Biochemist: The target is an acetyltransferase from a Verrucomicrobiota bacterium, possibly just one domain of it.

Its sequence is: MLCPGISISVDITIGDFSMIGPNTTIGHDVSIGEWNTLCAQCDLTGHVVVGDSVFMGSRVSVIPSKKIGNKSIVGAGALVVSNVPEGCTVAGNPARVI

The starting design, a 76-residue minibinder, is: SSSRAKRRAIKAEFQEAWSEMMAKMESKLEEIEASGSSPDQEEKELKLFYKFAKVSRKIKKKAKKKLKKVEEEEQS

In silico complex, binder last:
Amino acid sequence: MLCPGISISVDITIGDFSMIGPNTTIGHDVSIGEWNTLCAQCDLTGHVVVGDSVFMGSRVSVIPSKKIGNKSIVGAGALVVSNVPEGCTVAGNPARVI
Amino acid sequence: SSSRAKRRAIKAEFQEAWSEMMAKMESKLEEIEASGSSPDQEEKELKLFYKFAKVSRKIKKKAKKKLKKVEEEEQS
Repeated sequence: MLCPGISISVDITIGDFSMIGPNTTIGHDVSIGEWNTLCAQCDLTGHVVVGDSVFMGSRVSVIPSKKIGNKSIVGAGALVVSNVPEGCTVAGNPARVI
Repeated sequence: SSSRAKRRAIKAEFQEAWSEMMAKMESKLEEIEASGSSPDQEEKELKLFYKFAKVSRKIKKKAKKKLKKVEEEEQS
């Protein structure tokens, strides 16, 4: 499900039951799995891979080519500059495991 | 096709529940932002984030339970 104000580039994949909040930008070649929740105003840049069952807070930014592991939680306002391991919670700018 | 219709209805219910959650979260976030800037604002936003992370998990669990029931009916 895609809310209003979402900007989507080319070659995007979004899995079933993934919910993307308003005003989120999705870069080229981004892959989003199933059962994800992305809140509002996120910025997923080129070649970002989001796994399954991720909860991503509002105003999260992910730099190119990073992978967000299954069942991870990304705190609101985080700047993700490294891959997020499966099942981890990260937060902050730059994001760190907490 | 009957199973497809049931899955579609479950998905629609899930989407509605998610949309309600998001509207509530946005409203509460606006309240926090309106009360002014401070280190207190970041703490309030983090607490809100964890609250709605839990709500999201409950909504997903309910939908997954219903989908499992549909799958079981297909096998009987």

Where do they meet?

Structural biologist: Two binder helices lie across target loops that present hydrophobic side chains, including Phe17, Met19, Trp35 and Phe55, among polar ones such as Asp16, Thr37, Ser58 and Arg59. All the structures and binding outcomes here are computed predictions rather than measurements.

Biochemist: Call the best design so far the baseline. How does K11Q/F49Y/A53S/K60L compare with it?

Structural biologist: Predicted binding is weaker. Binder Gln11 loses the lysine's salt bridge to target Asp16, and binder Leu60 loses a hydrogen bond to the backbone of target Trp35. Binder Tyr49 gains a hydrogen bond to target Ser58, and binder Ser53 reaches target Ile73, apparently without making up the difference.

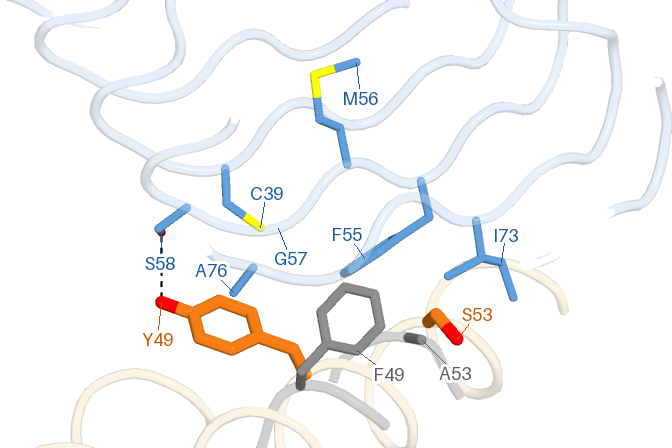
F49Y and A53S, with old side chains gray and new ones orange, near target Phe55, Ser58 and Ile73 in blue. Dashes in these pictures mark polar contacts in a single prediction; the text counts only contacts that most of the models share.

Biochemist: What about K11M alone?

Structural biologist: It is predicted to be damaging. Methionine still lies against target Phe17 but has no charge to pair with Asp16, which suggests that the salt bridge matters.

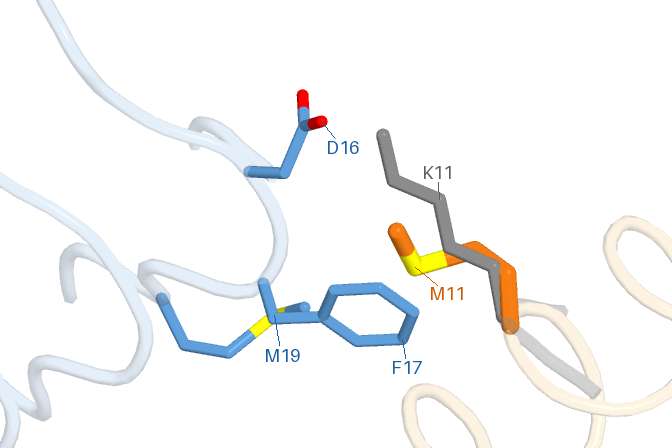
K11M beside target Asp16, Phe17 and Met19.

Biochemist: And K11G/F14V/S19E/E45T?

Structural biologist: Predicted binding is far weaker. Binder Gly11 gives up the salt bridge. Binder Phe14 spans target Phe17, Met19 and Trp35, whereas valine reaches only Met19. The other substitutions make little contact, so these losses are the likelier causes.

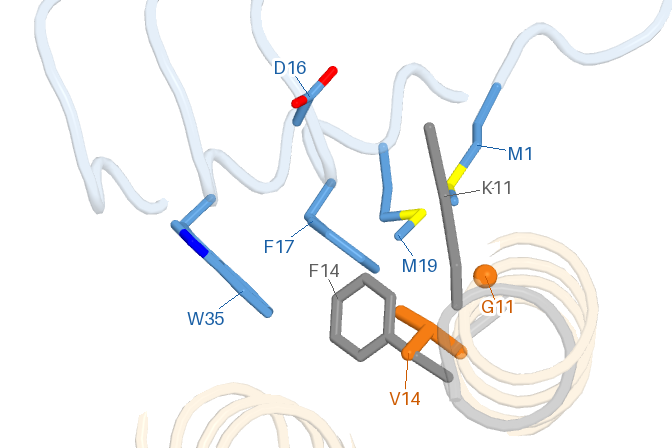
F14V and K11G with target Asp16, Phe17, Met19 and Trp35.

Biochemist: What does F14L do?

Structural biologist: It is predicted to be very harmful. Leucine keeps target Phe17 but loses Met19 and Trp35. In this baseline, being hydrophobic seems insufficient to replace the broad ring.

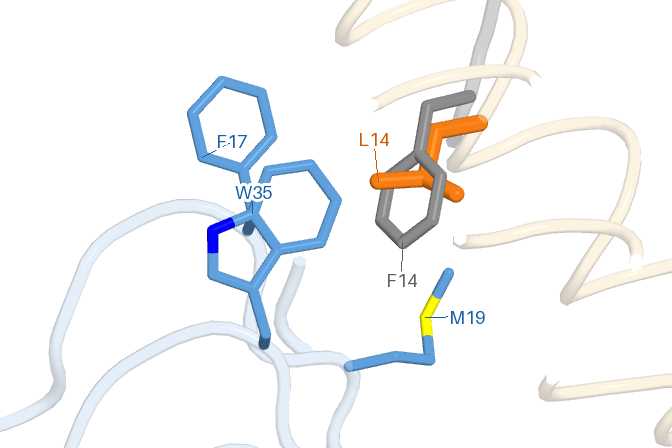
F14L facing target Phe17, Met19 and Trp35.

Biochemist: How about W18H, a turn further along the first helix?

Structural biologist: That is predicted to be advantageous, and it becomes the baseline. Histidine gives up tryptophan's contacts with target Cys3, Ile20 and Gly21, stays against Met19 and Thr37, and adds a hydrogen bond to Thr37. A smaller, polar ring may suit the surroundings of that hydroxyl.

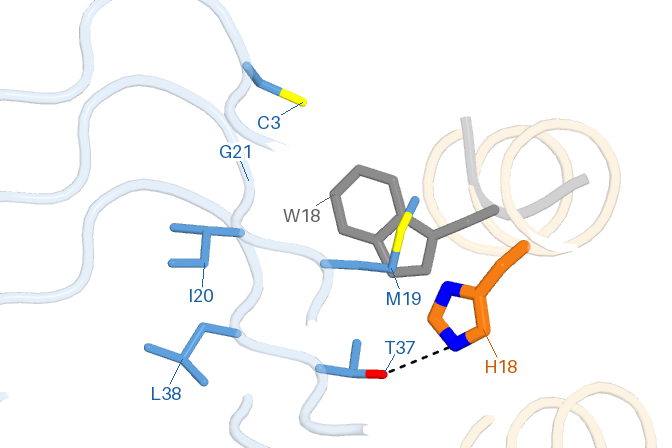
W18H among target Cys3, Met19, Gly21 and Thr37.

Biochemist: With binder His18 in place, what does Y50R do?

Structural biologist: It is predicted to be tolerated, without a gain, so tyrosine stays. This second-helix position trades contact with target Thr89 for a glancing approach to Ile98, suggesting that little depends on it.

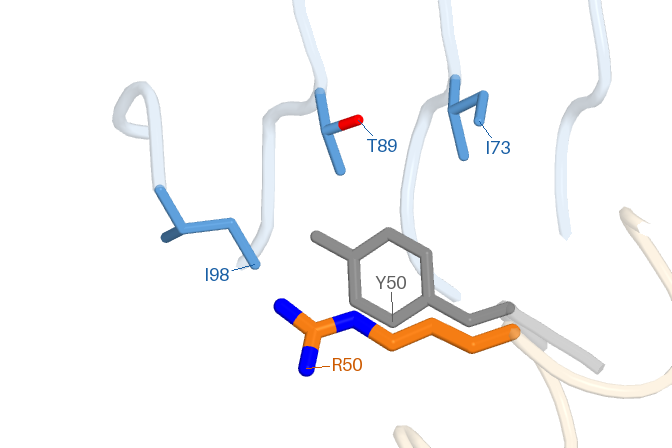
Y50R near target Ile73, Thr89 and Ile98.

Biochemist: And M25H/K44E/F49A/K60N?

Structural biologist: Predicted binding is stronger, and all four carry forward. Binder His25 leaves target Phe55 for Gly57 and Ser58 while keeping Cys39, and binder Ala49 largely vacates the surface around target Phe55 and Gly57. Binder Asn60 keeps the hydrogen bond to the target Trp35 backbone, and binder Glu44 has no lasting contact. Elsewhere, binder Glu26 gains a salt bridge to target Arg59, while binder His18 loses its hydrogen bond. No single substitution can take the credit.

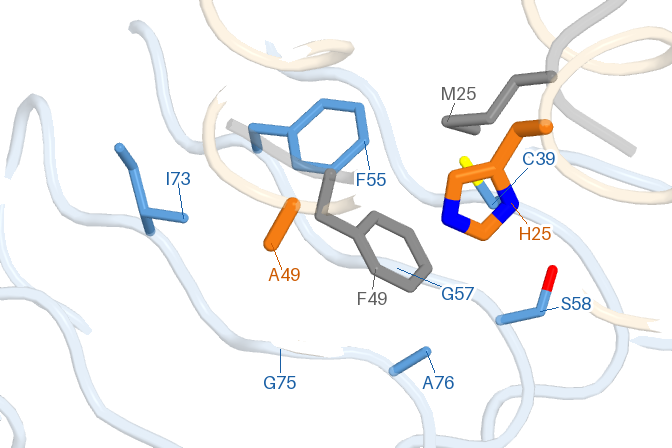
F49A and M25H with target Cys39, Phe55, Gly57 and Ser58.

Biochemist: What happens with K11Q/M22T/L46P/F52I?

Structural biologist: The variant is predicted to be severely damaging. The salt bridge to target Asp16 goes, as does one between binder Glu42 and target Arg96. Binder Thr22 meets target Cys39 instead of Met19 and Gly21, while binder Ile52 still contacts target Phe55. Binder Pro46 only grazes target Ile98 and, lacking a backbone amide hydrogen, may disturb the second helix.

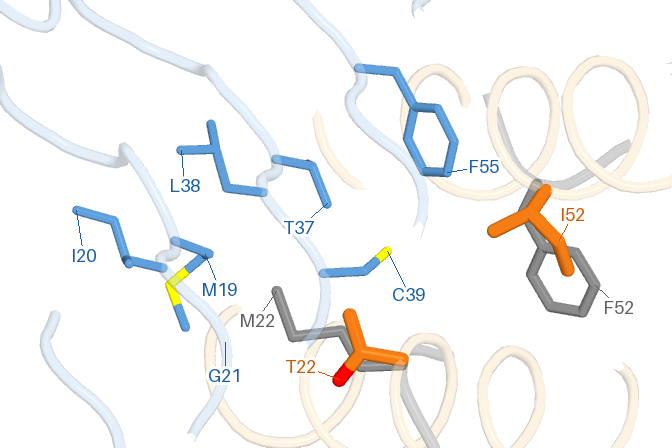
M22T and F52I near target Met19, Gly21, Cys39 and Phe55.

Biochemist: And F52W by itself?

Structural biologist: It is predicted to be harmful. Both rings rest against target Phe55, so the contacts don't explain the difference.

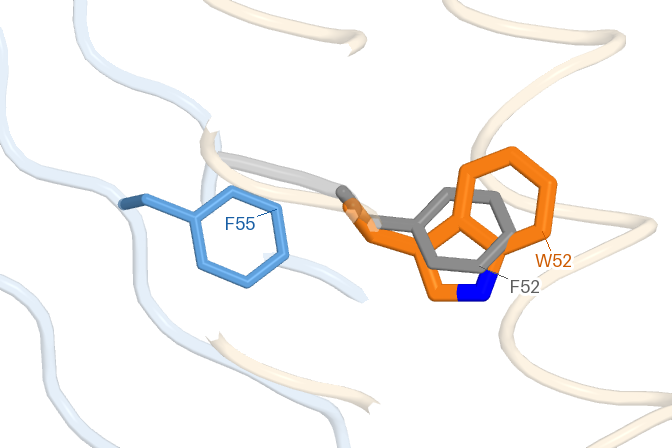
F52W beside target Phe55.

Biochemist: How does F14S/H25M fare?

Structural biologist: Predicted binding is about unchanged, so the baseline stands. Binder Ser14 keeps only target Phe17, and binder Met25 exchanges target Cys39 and Ser58 for Phe55. Meanwhile, binder Ile10 reaches target Phe17, binder His18 regains its hydrogen bond to target Thr37, and binder Met22 meets target Cys39. These adjustments may explain the contrast with F14L, although the baseline also differs.

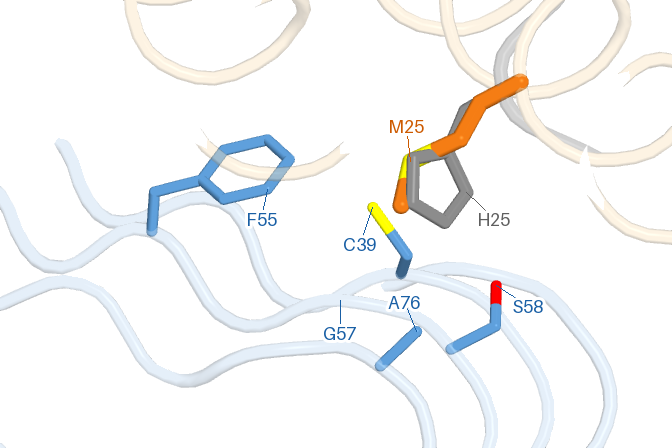
H25M among target Cys39, Phe55, Gly57 and Ser58.

Biochemist: What about L29R/F52L?

Structural biologist: Predicted binding is much weaker. Binder Leu29 touches target Ala76, whereas arginine hydrogen-bonds to target Ser58 and brings positive charge close to Arg59. Binder Glu26 also loses its salt bridge there. Repulsion is plausible, but binder Leu52 may contribute despite keeping contact with target Phe55.

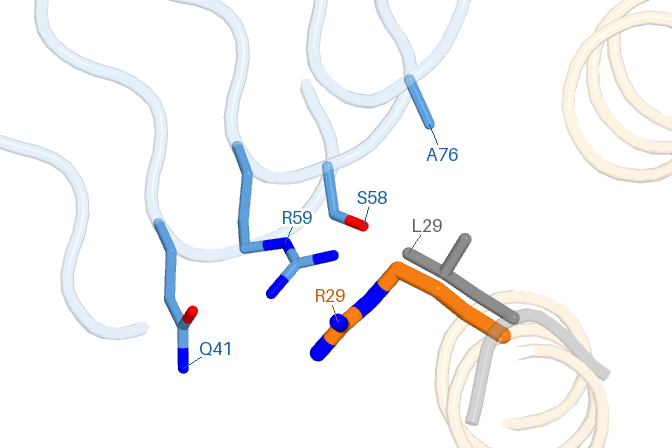
L29R near target Ser58, Arg59 and Ala76.

Biochemist: And Q15F/L29Q/Y50P/S56T?

Structural biologist: Together they are predicted to be very damaging. Binder Phe15 adds contacts with target Met1 and Phe17, but the other new residues hardly reach the target. Binder Ser56's hydrogen bond to target Thr37 disappears, as does binder Glu42's salt bridge. Again, proline may distort the second helix.

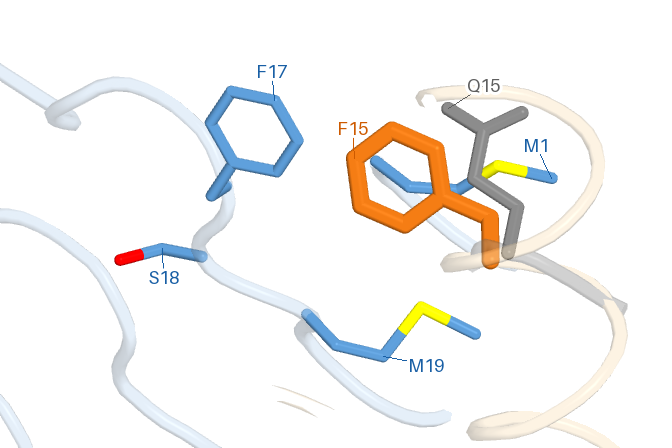
Q15F with target Met1, Phe17 and Met19.

Biochemist: What does K11E/E45D do?

Structural biologist: It is predicted to be harmful. Binder Asp45 settles against target Ala76, but binder Glu11 loses target Met1 and cannot form a salt bridge with the similarly charged Asp16. That fits the other replacements of this lysine.

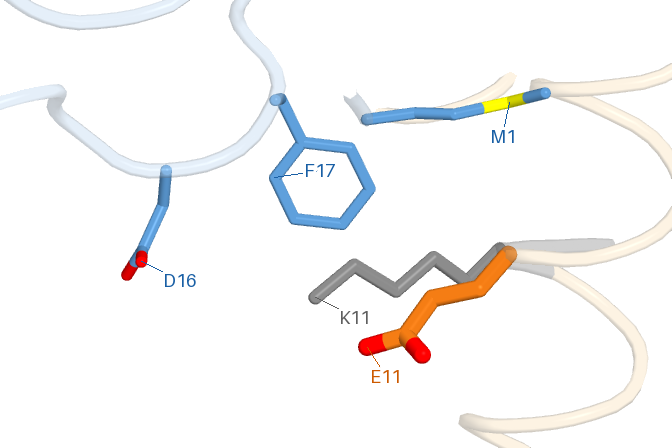
K11E beside target Met1, Asp16 and Phe17.

Biochemist: And E26R?

Structural biologist: Predicted binding is weaker. The glutamate hydrogen-bonds to target Ser58 and pairs with Arg59, while arginine merely brushes target Pro22 and Ala40. An acidic side chain appears to suit this spot.

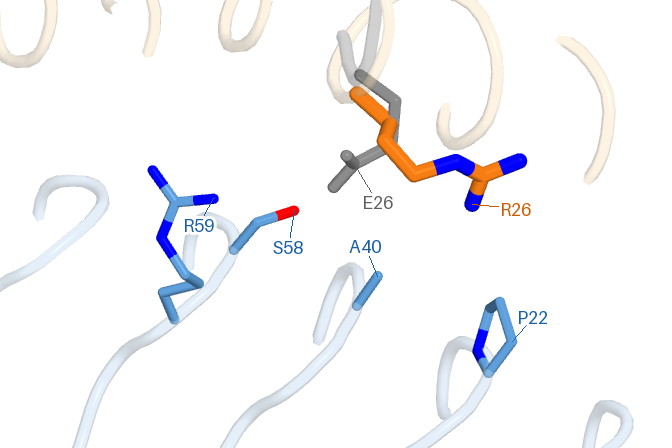
E26R near target Pro22, Ala40, Ser58 and Arg59.

Biochemist: How about A12R/H25M/E42V/K64R?

Structural biologist: This variant is predicted to be damaging. Binder Val42 loses contact with target Gly92 and the salt bridge to Arg96, and binder Met25 trades target Ser58 for Phe55. Binder Arg64 adds a hydrogen bond to target Ser53, while binder Arg12 makes no consistent contact. The missing salt bridge is a reasonable suspect, though it isn't isolated.

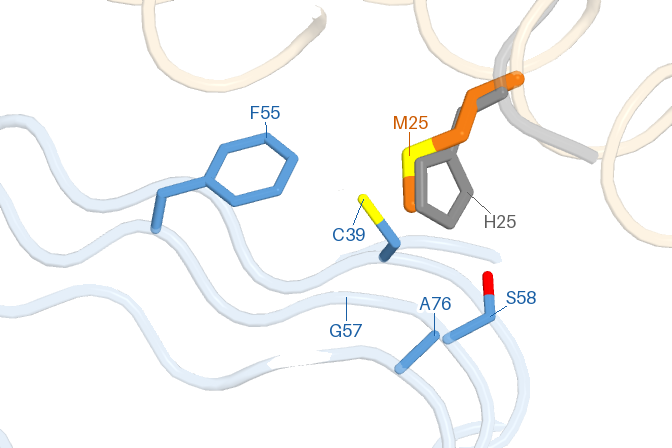
H25M with target Cys39, Phe55, Gly57 and Ser58.

Biochemist: What happens with F14S/L46V?

Structural biologist: The pair is predicted to be helpful and joins the baseline. Binder Val46 keeps leucine's contact with target Ile98. Binder Ser14 again loses target Met19 and Trp35, with the same gains for binder Ile10, His18 and Met22 as in F14S/H25M. This time binder His25 remains, but its contribution can't be separated from valine's.

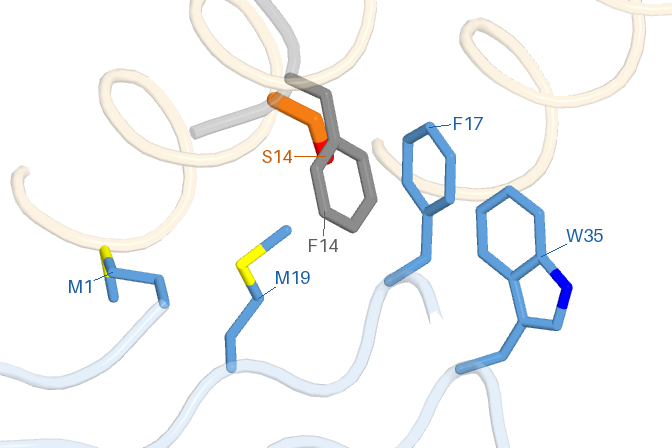
F14S facing target Phe17, Met19 and Trp35.

Biochemist: And Y50D?

Structural biologist: It is predicted to be harmless, but isn't carried forward. Aspartate loses tyrosine's hydrogen bond to target Thr89 and most contact with Ile73 and Thr89. As with arginine, those interactions seem dispensable.

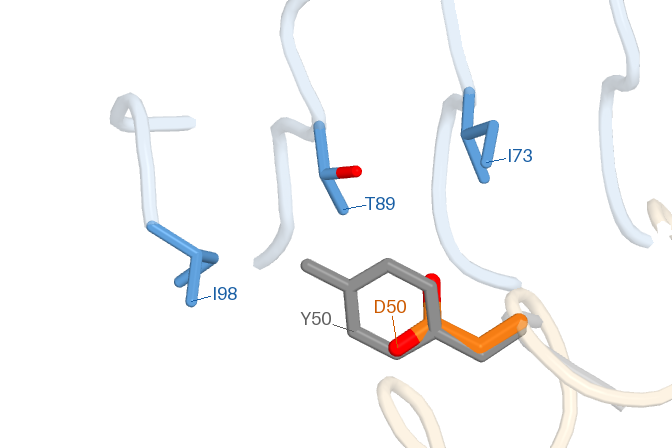
Y50D near target Ile73, Thr89 and Ile98.

Biochemist: What about L29F?

Structural biologist: Predicted binding is much the same, so leucine stays. The ring keeps target Ala76 and adds Arg59, while binder Glu26 switches from target Ser58 and Arg59 to a hydrogen bond with Gln41. Gains and losses may cancel.

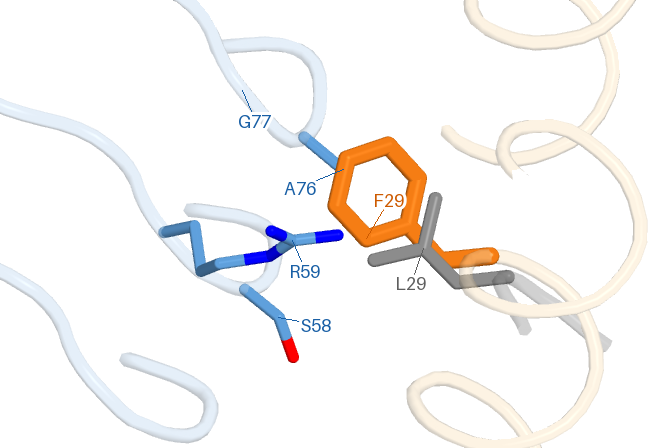
L29F beside target Ser58, Arg59 and Ala76.

Biochemist: And R57S?

Structural biologist: It is predicted to be tolerated, leaving the baseline unchanged. Arginine only skims target Lys71 and Ile73, and serine makes no lasting contact, so there is probably little to lose.

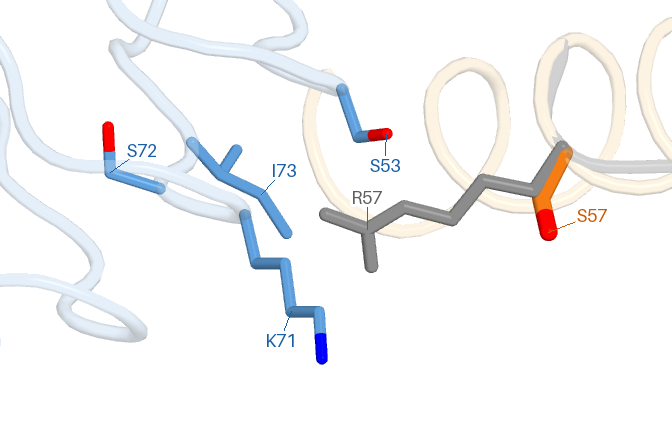
R57S near target Lys71, Ser72 and Ile73.

Biochemist: Which design is best overall?

Structural biologist: The one carrying F14S/W18H/M25H/K44E/L46V/F49A/K60N. Its predicted binding is far stronger than the starting design's, and its interface is modelled with confidence.

Its sequence is: SSSRAKRRAIKAESQEAHSEMMAKHESKLEEIEASGSSPDQEEEEVKLAYKFAKVSRKINKKAKKKLKKVEEEEQS

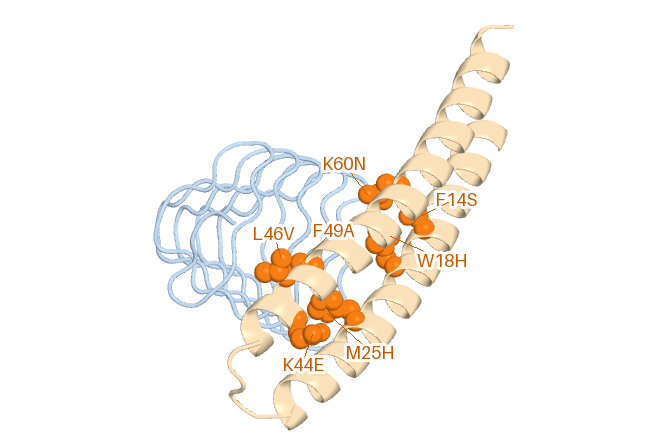
The final complex, with the target pale blue, the binder pale orange and side chains that differ from the start as orange spheres.

Biochemist: So what does this target want from a binder?

Structural biologist: The predictions favor complementary charges around a partly hydrophobic center. The clearest cases are binder Lys11 opposite target Asp16 and binder Glu26 opposite target Arg59, with less direct support for binder Glu42 opposite target Arg96.

In the center, they favor histidine over tryptophan at binder position 18, beside target Thr37. The best design also offers hydrogen bonds from binder His25, Ser56 and Asn60 to target Ser58, Thr37 and the Trp35 backbone, respectively. For hydrophobic cover, it keeps binder Phe52 against target Phe55, binder Met22 against target Met19, and binder Leu67 against target Phe17 and Trp35.

Binder position 14 seems to depend on context: leucine is predicted to be very harmful in the starting design, yet serine features in the best one. Binder positions 50 and 57 look permissive. The predictions argue against removing binder Lys11, reversing the charge of Glu26 or replacing Phe52. More tentatively, since those variants combine substitutions, they also argue against positive charge beside target Arg59 and proline within the binder's second helix.